# Design review of a minibinder against a Nitrosomonas toxin

The target is a toxin from Nitrosomonas, or possibly one domain of it.

Target sequence: MRCKVSKEARGDIREIGHYTQRKWGKDQRRNYLNDLNKKFGLLAENPLLGRRCDSIREGYFRFEYVSHVIFYKQEKDFIVISRVIHQSRDVKALLGETGKA

Starting binder sequence: QSLREKYEQAARIYVRLGNEYVANGLFEKPEIRRAYLAGFIDLLEKSPLPKELVKELRAKIKSPEIRAAFEAVVAKQQ

Folding the sequences together gives this model.
């Protein structure tokens, strides 16, 4: 299964890259971003690794990796990485979705 | 690849990830440990694994905490 990264998630990743470089330097930034990308590949290979989180946003799955939570949707032939959000952030406020009837 | 095969593959990946988290010291972080265990338990509850795979995974799990969660779910499915 293929993986697509949304415009919003690309922005998230860019911000992660800036933060990790400032805090840990460019070698650690590169390593962390490479590891993150490997996790996208794992999720594309097996989307069931994530937990369904309809209460945050209907149809979304979440997978926690180190300091971040990867949010994605499963389409028929691919997944979409929708957001990558630091675990300390208020995810419901950021994603603001009514999974209710 | 069938839905059953996807669940089996996901279970294998979870065990591997759990062992990696323990080896890298990440399982010492309660937030990471709780998130991992919740996801593993959720996966296992959705689709019972074949007995041969249960035996294989039981042997591969290196963390007592991960093993306890695994056994608790598998025991309910017997």

Every structure and outcome described here is computed rather than measured, with each effect judged at the interface of a predicted complex.

Mutant 1. The replacement p.Leu17Ala is predicted to bind worse than the starting design. It trims a branched hydrophobic side chain in the binder's first helix to a methyl group. Neither version can be placed reliably on the target, so contacts cannot explain the difference. The starting design serves as the current lead.

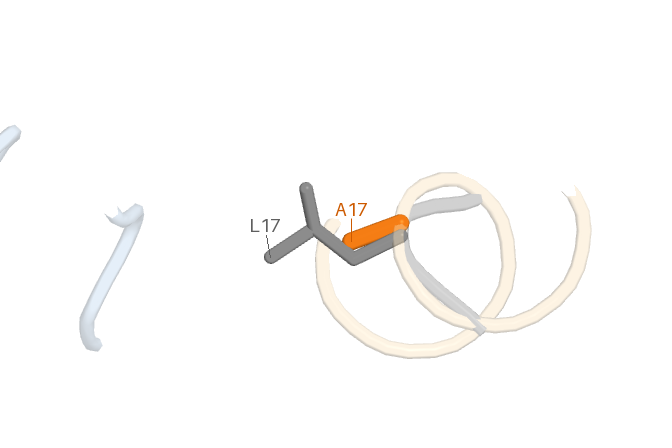
The site of p.Leu17Ala, with the old binder laid onto the new pose, the old side chain gray and the new one orange; target residues, blue in close-ups, are too distant to be drawn here. These views use one predicted model apiece and draw its polar contacts as dashes; the discussion ignores those that don't recur across predictions.

Mutant 2. With p.Arg16Gln, predicted affinity is about the same. A positively charged side chain in the first helix becomes a shorter, neutral amide, which forms no consistent contact with the target. The current lead's placement is too uncertain to show what the arginine does. The replacement is not carried forward.

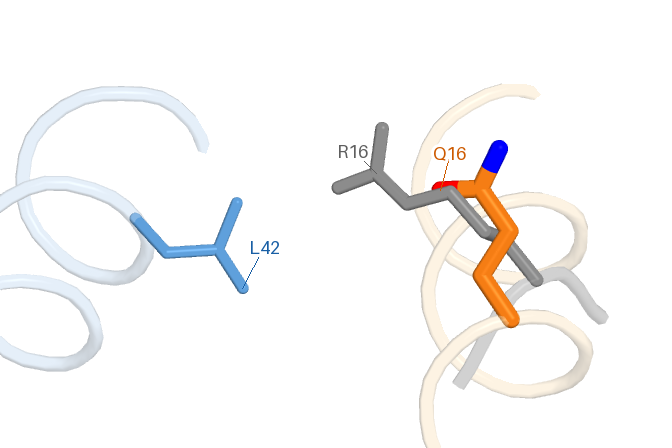
The replacement p.Arg16Gln, shown with target Leu42.

Mutant 3. The replacement p.Asn24Lys is predicted to boost binding. With asparagine at this first-helix position, the binder has no dependable placement; with lysine, it settles on the target and the new side chain grazes target Asp35. A longer, positively charged residue plausibly benefits from the nearby carboxylate, although so light a contact may not explain the whole gain. This mutant becomes the current lead.

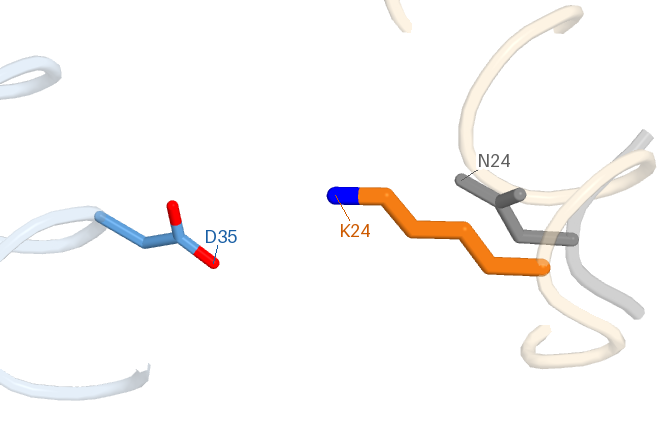
The replacement p.Asn24Lys, shown with target Asp35.

Mutant 4. Predicted affinity is lower with p.Lys6Ala. Binder Lys6, early in the first helix, rests against target Leu48, which alanine only just reaches. The hydrocarbon stem of a lysine can cover a hydrophobic neighbour, and losing that cover is a likely cost. Farther along the helix, binder Tyr21 also loses its hydrogen bond to the backbone of target Val66. Lys6 stays in the binder.

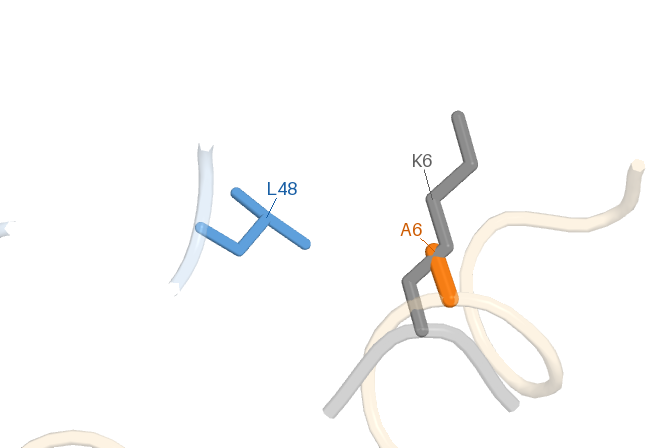
The replacement p.Lys6Ala, shown with target Leu48.

Mutant 5. The p.Ala10Lys mutant is predicted to bind far worse. In the current lead, Ala10 of the first helix sits against target Leu49, whereas the mutant has no trustworthy position on the target. The likely reading is that a spot facing leucine accommodates a methyl group much more easily than a long side chain whose charge needs water. The current lead is unchanged.

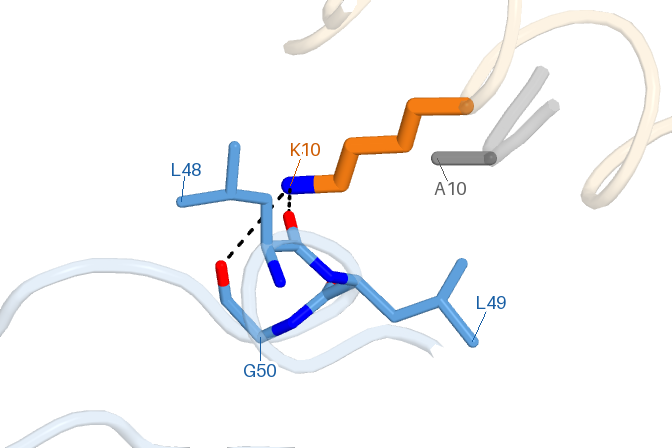
The replacement p.Ala10Lys, shown with target Leu48, Leu49 and Gly50.

Mutant 6. The replacement p.Tyr21Trp is expected to hurt binding. Binder Tyr21, in the first helix, lies against target Tyr65 and hydrogen-bonds to the backbone of target Val66. With tryptophan, the arrangement of the complex becomes uncertain. Tryptophan is still aromatic, but it is bulkier and lacks the hydroxyl, so it may be unable to combine the same packing and hydrogen bonding. The tyrosine is retained.

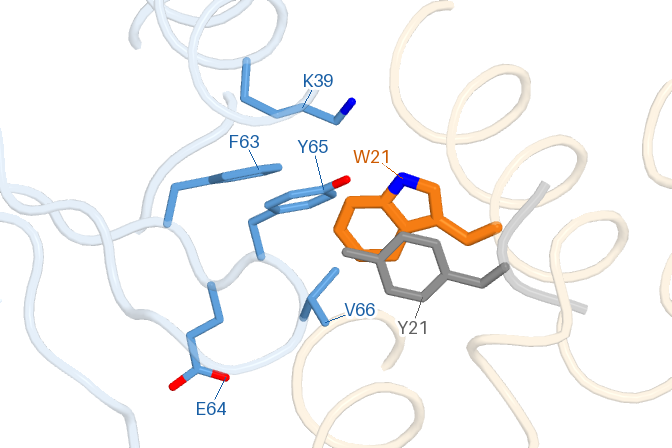
The replacement p.Tyr21Trp, shown with target Lys39, Phe63, Glu64, Tyr65 and Val66.

Mutant 7. Introducing p.Ala35Ile is predicted to diminish binding. Binder Ala35, in the second helix, packs against target Glu64, and the isoleucine version no longer docks in a reliable way. A bulky side chain that branches close to the backbone may keep this helix from approaching the target, though there is no dependable structure to confirm a clash. The replacement is dropped.

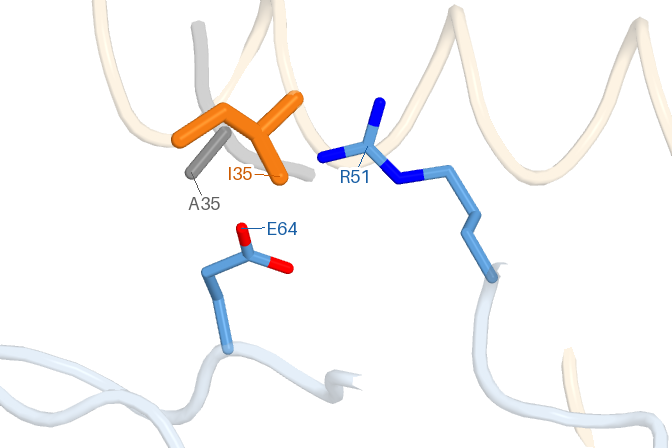
The replacement p.Ala35Ile, shown with target Arg51 and Glu64.

Mutant 8. Predicted affinity is higher with p.Ile32Pro. Binder Ile32 presses on target Val66, while proline only brushes it, and the hydrogen bond from binder Tyr21 to the backbone of that valine disappears. These contact changes do not explain the gain. The position lies near the start of the second helix, where proline is often tolerated, so its rigidity may help set the local backbone. The mutant becomes the current lead, carrying p.Asn24Lys + p.Ile32Pro.

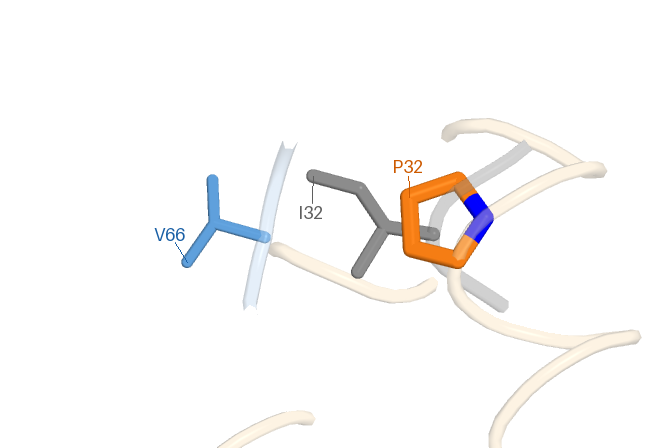
The replacement p.Ile32Pro, shown with target Val66.

Mutant 9. Made on this new lead, p.Lys6Ala is again predicted to bind worse. Here the backbone of binder Lys6 hydrogen-bonds to target Asn46. Alanine lacks that bond and makes only glancing contact with target Asn46 and Leu48, while binder Ile13 gains packing against the same asparagine. Since alanine has the same backbone groups as lysine, the lost bond suggests that the long side chain helps position this end of the helix. The lysine is kept.

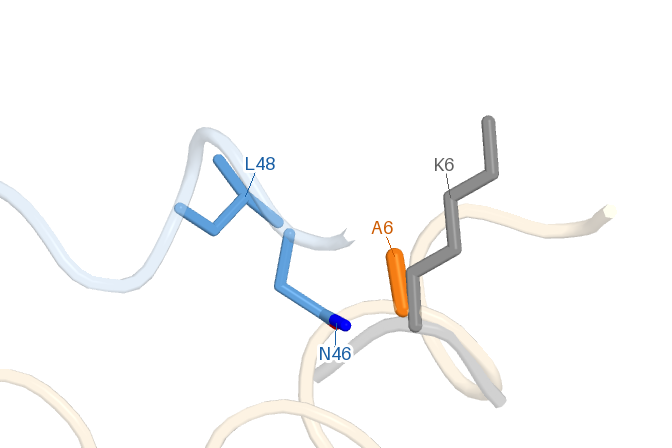
The replacement p.Lys6Ala, shown with target Asn46 and Leu48.

Mutant 10. The replacement p.Gly39Gln is predicted to boost binding greatly. Binder Gly39, in the second helix, has only a faint contact with target Arg51. Glutamine extends to pack against target Phe63 and Glu64 and forms a hydrogen bond to the backbone of Glu64. Its length appears to bridge a gap between the proteins, bringing a polar amide to an available backbone group. Glutamine also favors a helix more than glycine does, which may contribute. The replacement joins the current lead.

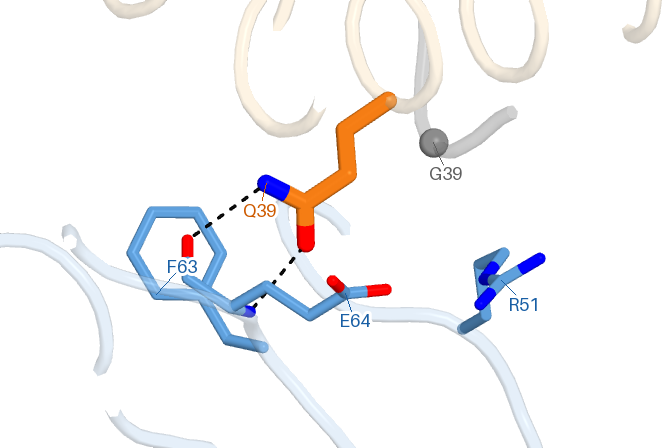
The replacement p.Gly39Gln, shown with target Arg51, Phe63 and Glu64.

Mutant 11. With p.Tyr14Leu, predicted affinity is far lower. Binder Tyr14, midway along the first helix, packs against target Leu49 and Phe63 and hydrogen-bonds to the Leu49 backbone. Leucine preserves only the packing with target Leu49, and a new contact between that residue and binder Ala10 does not compensate. Hydrophobicity alone seems insufficient here: tyrosine supplies both a broad ring and a hydroxyl at its tip. The current lead keeps Tyr14.

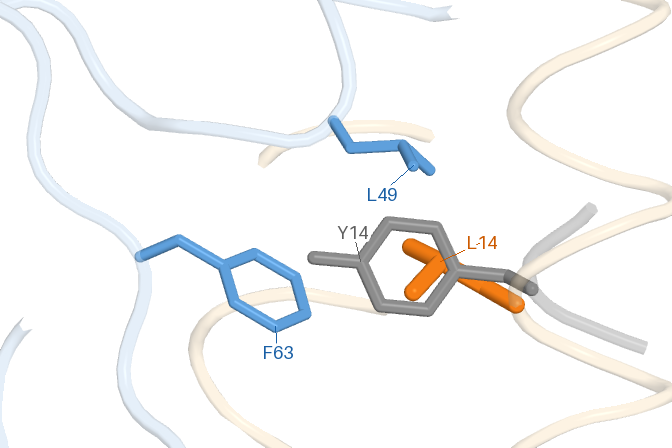
The replacement p.Tyr14Leu, shown with target Leu49 and Phe63.

Mutant 12. The p.Gln39Ala mutant is predicted to bind much worse. Alanine lies against target Arg51 but gives up glutamine's packing with target Phe63 and Glu64, along with the hydrogen bond to the Glu64 backbone. The first helix loses contacts too: binder Lys6 with target Leu48, binder Tyr14 with target Phe63, and binder Leu17 with target Lys39. Because alanine is an excellent helix former, this suggests that glutamine's advantage comes mainly from its reach and amide, which may help seat both helices. Binder Gln39 remains.

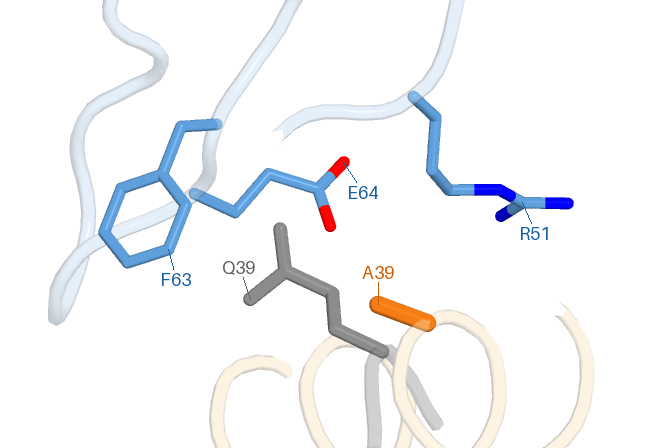
The replacement p.Gln39Ala, shown with target Arg51, Phe63 and Glu64.

Mutant 13. Introducing p.Leu17Phe is expected to hurt binding. Binder Leu17 packs against target Lys39, and phenylalanine keeps that contact while adding target Phe63 and Tyr65. The wider contact does not account for the poorer result; one possibility is that the rigid ring fits this space less comfortably. Alanine also fares worse here, although on the poorly placed starting design, so an intermediate size may suit the position. The leucine is retained.

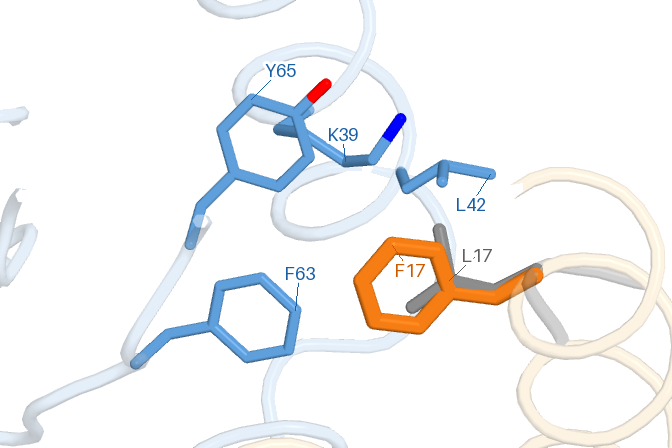
The replacement p.Leu17Phe, shown with target Lys39, Leu42, Phe63 and Tyr65.

Mutant 14. The replacement p.Lys6Asp is predicted to diminish binding sharply. The binder backbone at this position still hydrogen-bonds to target Asn46, but the packing against target Leu48 is gone. Binder Tyr21 gains a contact with target Lys39 without offsetting the loss. Like alanine, aspartate is probably too short to cover the leucine, and its negative charge may be an added burden in a region that includes target Glu45. The current lead stands.

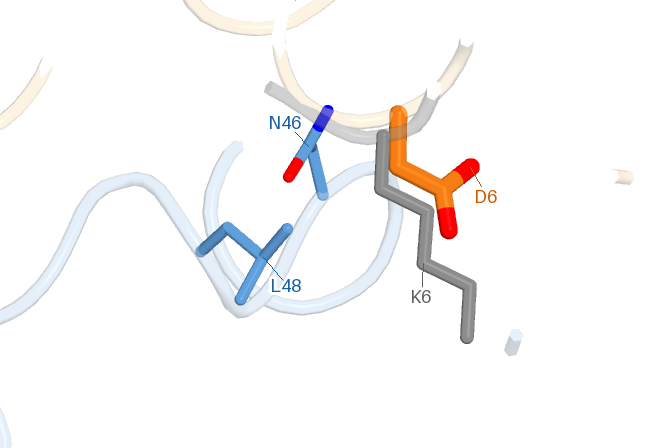
The replacement p.Lys6Asp, shown with target Asn46 and Leu48.

Mutant 15. The p.Ala35Gly mutant is predicted to bind better. Removing the methyl group reduces this position's packing against target Glu64 to a light touch, so direct contact does not explain the improvement. Taken with the poorer result for isoleucine on an earlier lead, it suggests that the second helix benefits from clearance here, despite glycine's usual cost to helix stability. The replacement is carried into the current lead.

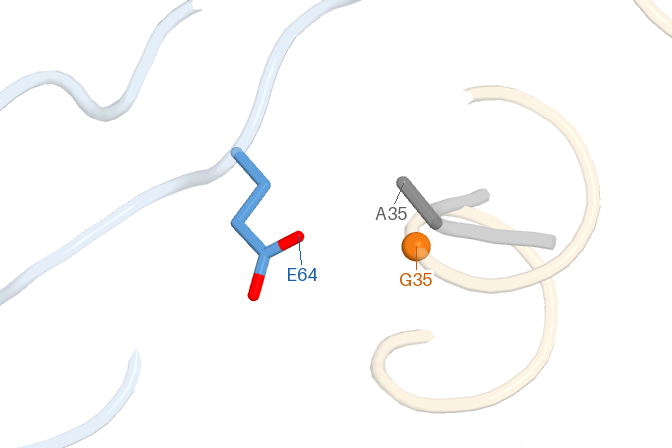
The replacement p.Ala35Gly, shown with target Glu64.

Mutant 16. Predicted affinity is lower with p.Asp42Asn. At this position in the binder's second helix, both aspartate and asparagine lie against target Arg51. They are similar in size, so the loss of negative charge beside the arginine is a plausible cause, even though no salt bridge is modelled. Binder Tyr21, whose hydrogen bond to the backbone of target Val66 is present again in the current lead, also loses that bond in the mutant. The aspartate stays.

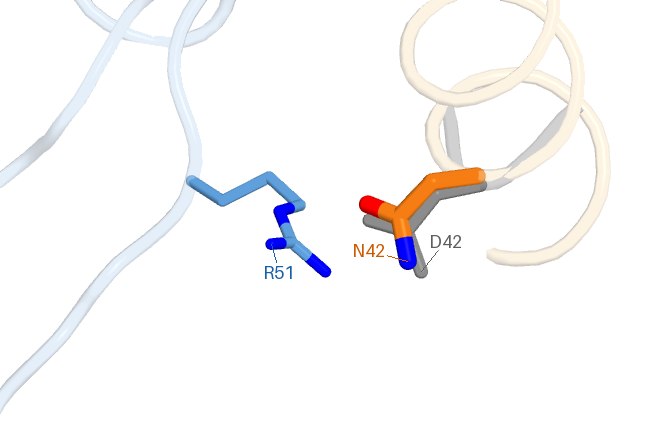
The replacement p.Asp42Asn, shown with target Arg51.

Mutant 17. The replacement p.Tyr7Thr is expected to hurt binding severely. Binder Tyr7, in the first helix, packs against target Leu48, which the much shorter threonine scarcely reaches. Elsewhere, binder Leu17 gains a contact with target Leu42, and binder Tyr21 loses its hydrogen bond to the backbone of target Val66. Uncovering target Leu48 is the likeliest cost, and the distant changes hint at a shift of the helix. The replacement is not adopted.

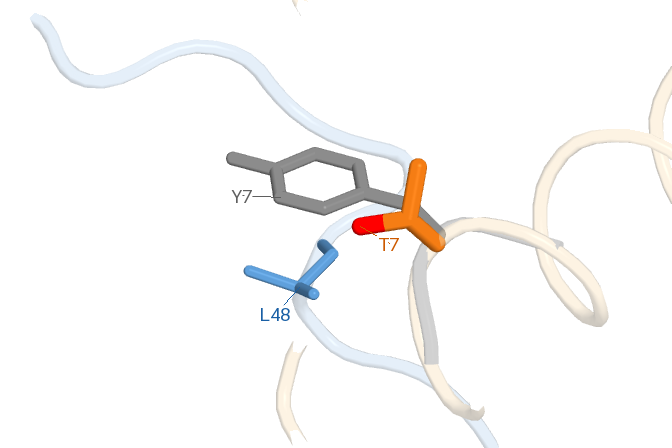
The replacement p.Tyr7Thr, shown with target Leu48.

The best design overall is mutant 15, which carries p.Asn24Lys + p.Ile32Pro + p.Ala35Gly + p.Gly39Gln. It is predicted to bind far better than the starting design, and its interface is modelled with confidence.

Final binder sequence: QSLREKYEQAARIYVRLGNEYVAKGLFEKPEPRRGYLAQFIDLLEKSPLPKELVKELRAKIKSPEIRAAFEAVVAKQQ

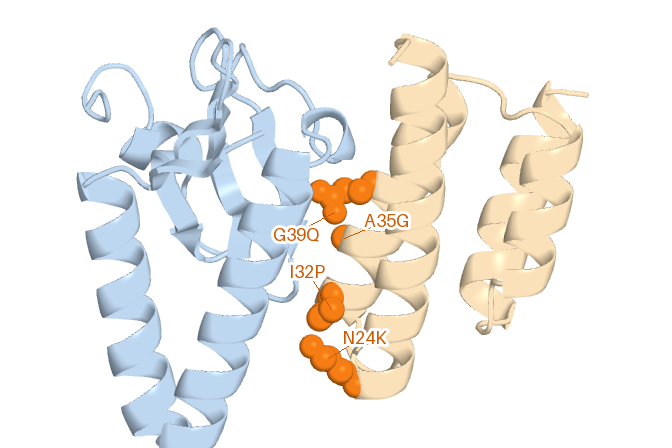
The whole final complex, with the target pale blue, the binder pale orange and the side chains that differ from the start shown as orange spheres.

The predictions favor a binder whose first helix covers the target's hydrophobic residues with side chains of well-matched size. Binder Lys6 and Tyr7 both rest on target Leu48 and appear to need their length. Binder Tyr14 spans target Leu49 and Phe63, and binder Tyr21 meets target Tyr65. Each of these tyrosines also hydrogen-bonds to the target backbone, at Leu49 and Val66 respectively, so a ring with a hydroxyl seems preferred at both positions. Between them, a medium-sized aliphatic residue suits binder position 17, where leucine contacts target Lys39, Phe63 and Tyr65 in the final model. At the end of the helix, a positive charge is favored, with binder Lys24 now forming a salt bridge to target Asp35.

On the second helix, the strongest predicted preference is for glutamine at binder position 39, long enough to pack against target Glu64 and hydrogen-bond to its backbone. The models also favor binder Pro32 beside target Val66, minimal bulk at binder position 35, and an acidic residue at binder position 42 next to target Arg51.

Other contacts in the final model are untested by any replacement. Binder Gln9 hydrogen-bonds to target Glu45 and Asn46, binder Ile13 covers target Leu42 and Leu49, and binder Leu26 and Glu31 meet target Val66 and Gln87 respectively. Binder Glu20 forms a salt bridge with target Lys39 and a hydrogen bond with target Tyr65, but sits close to the like charge of target Asp35.

The predictions argue most strongly against shortening binder Tyr7, Tyr14 or Gln39, placing aspartate at position 6, or placing lysine at position 10, where a small nonpolar residue is favored. They also disfavor alanine at binder positions 6 and 17, added bulk at 17, 21 and 35, and neutralizing position 42.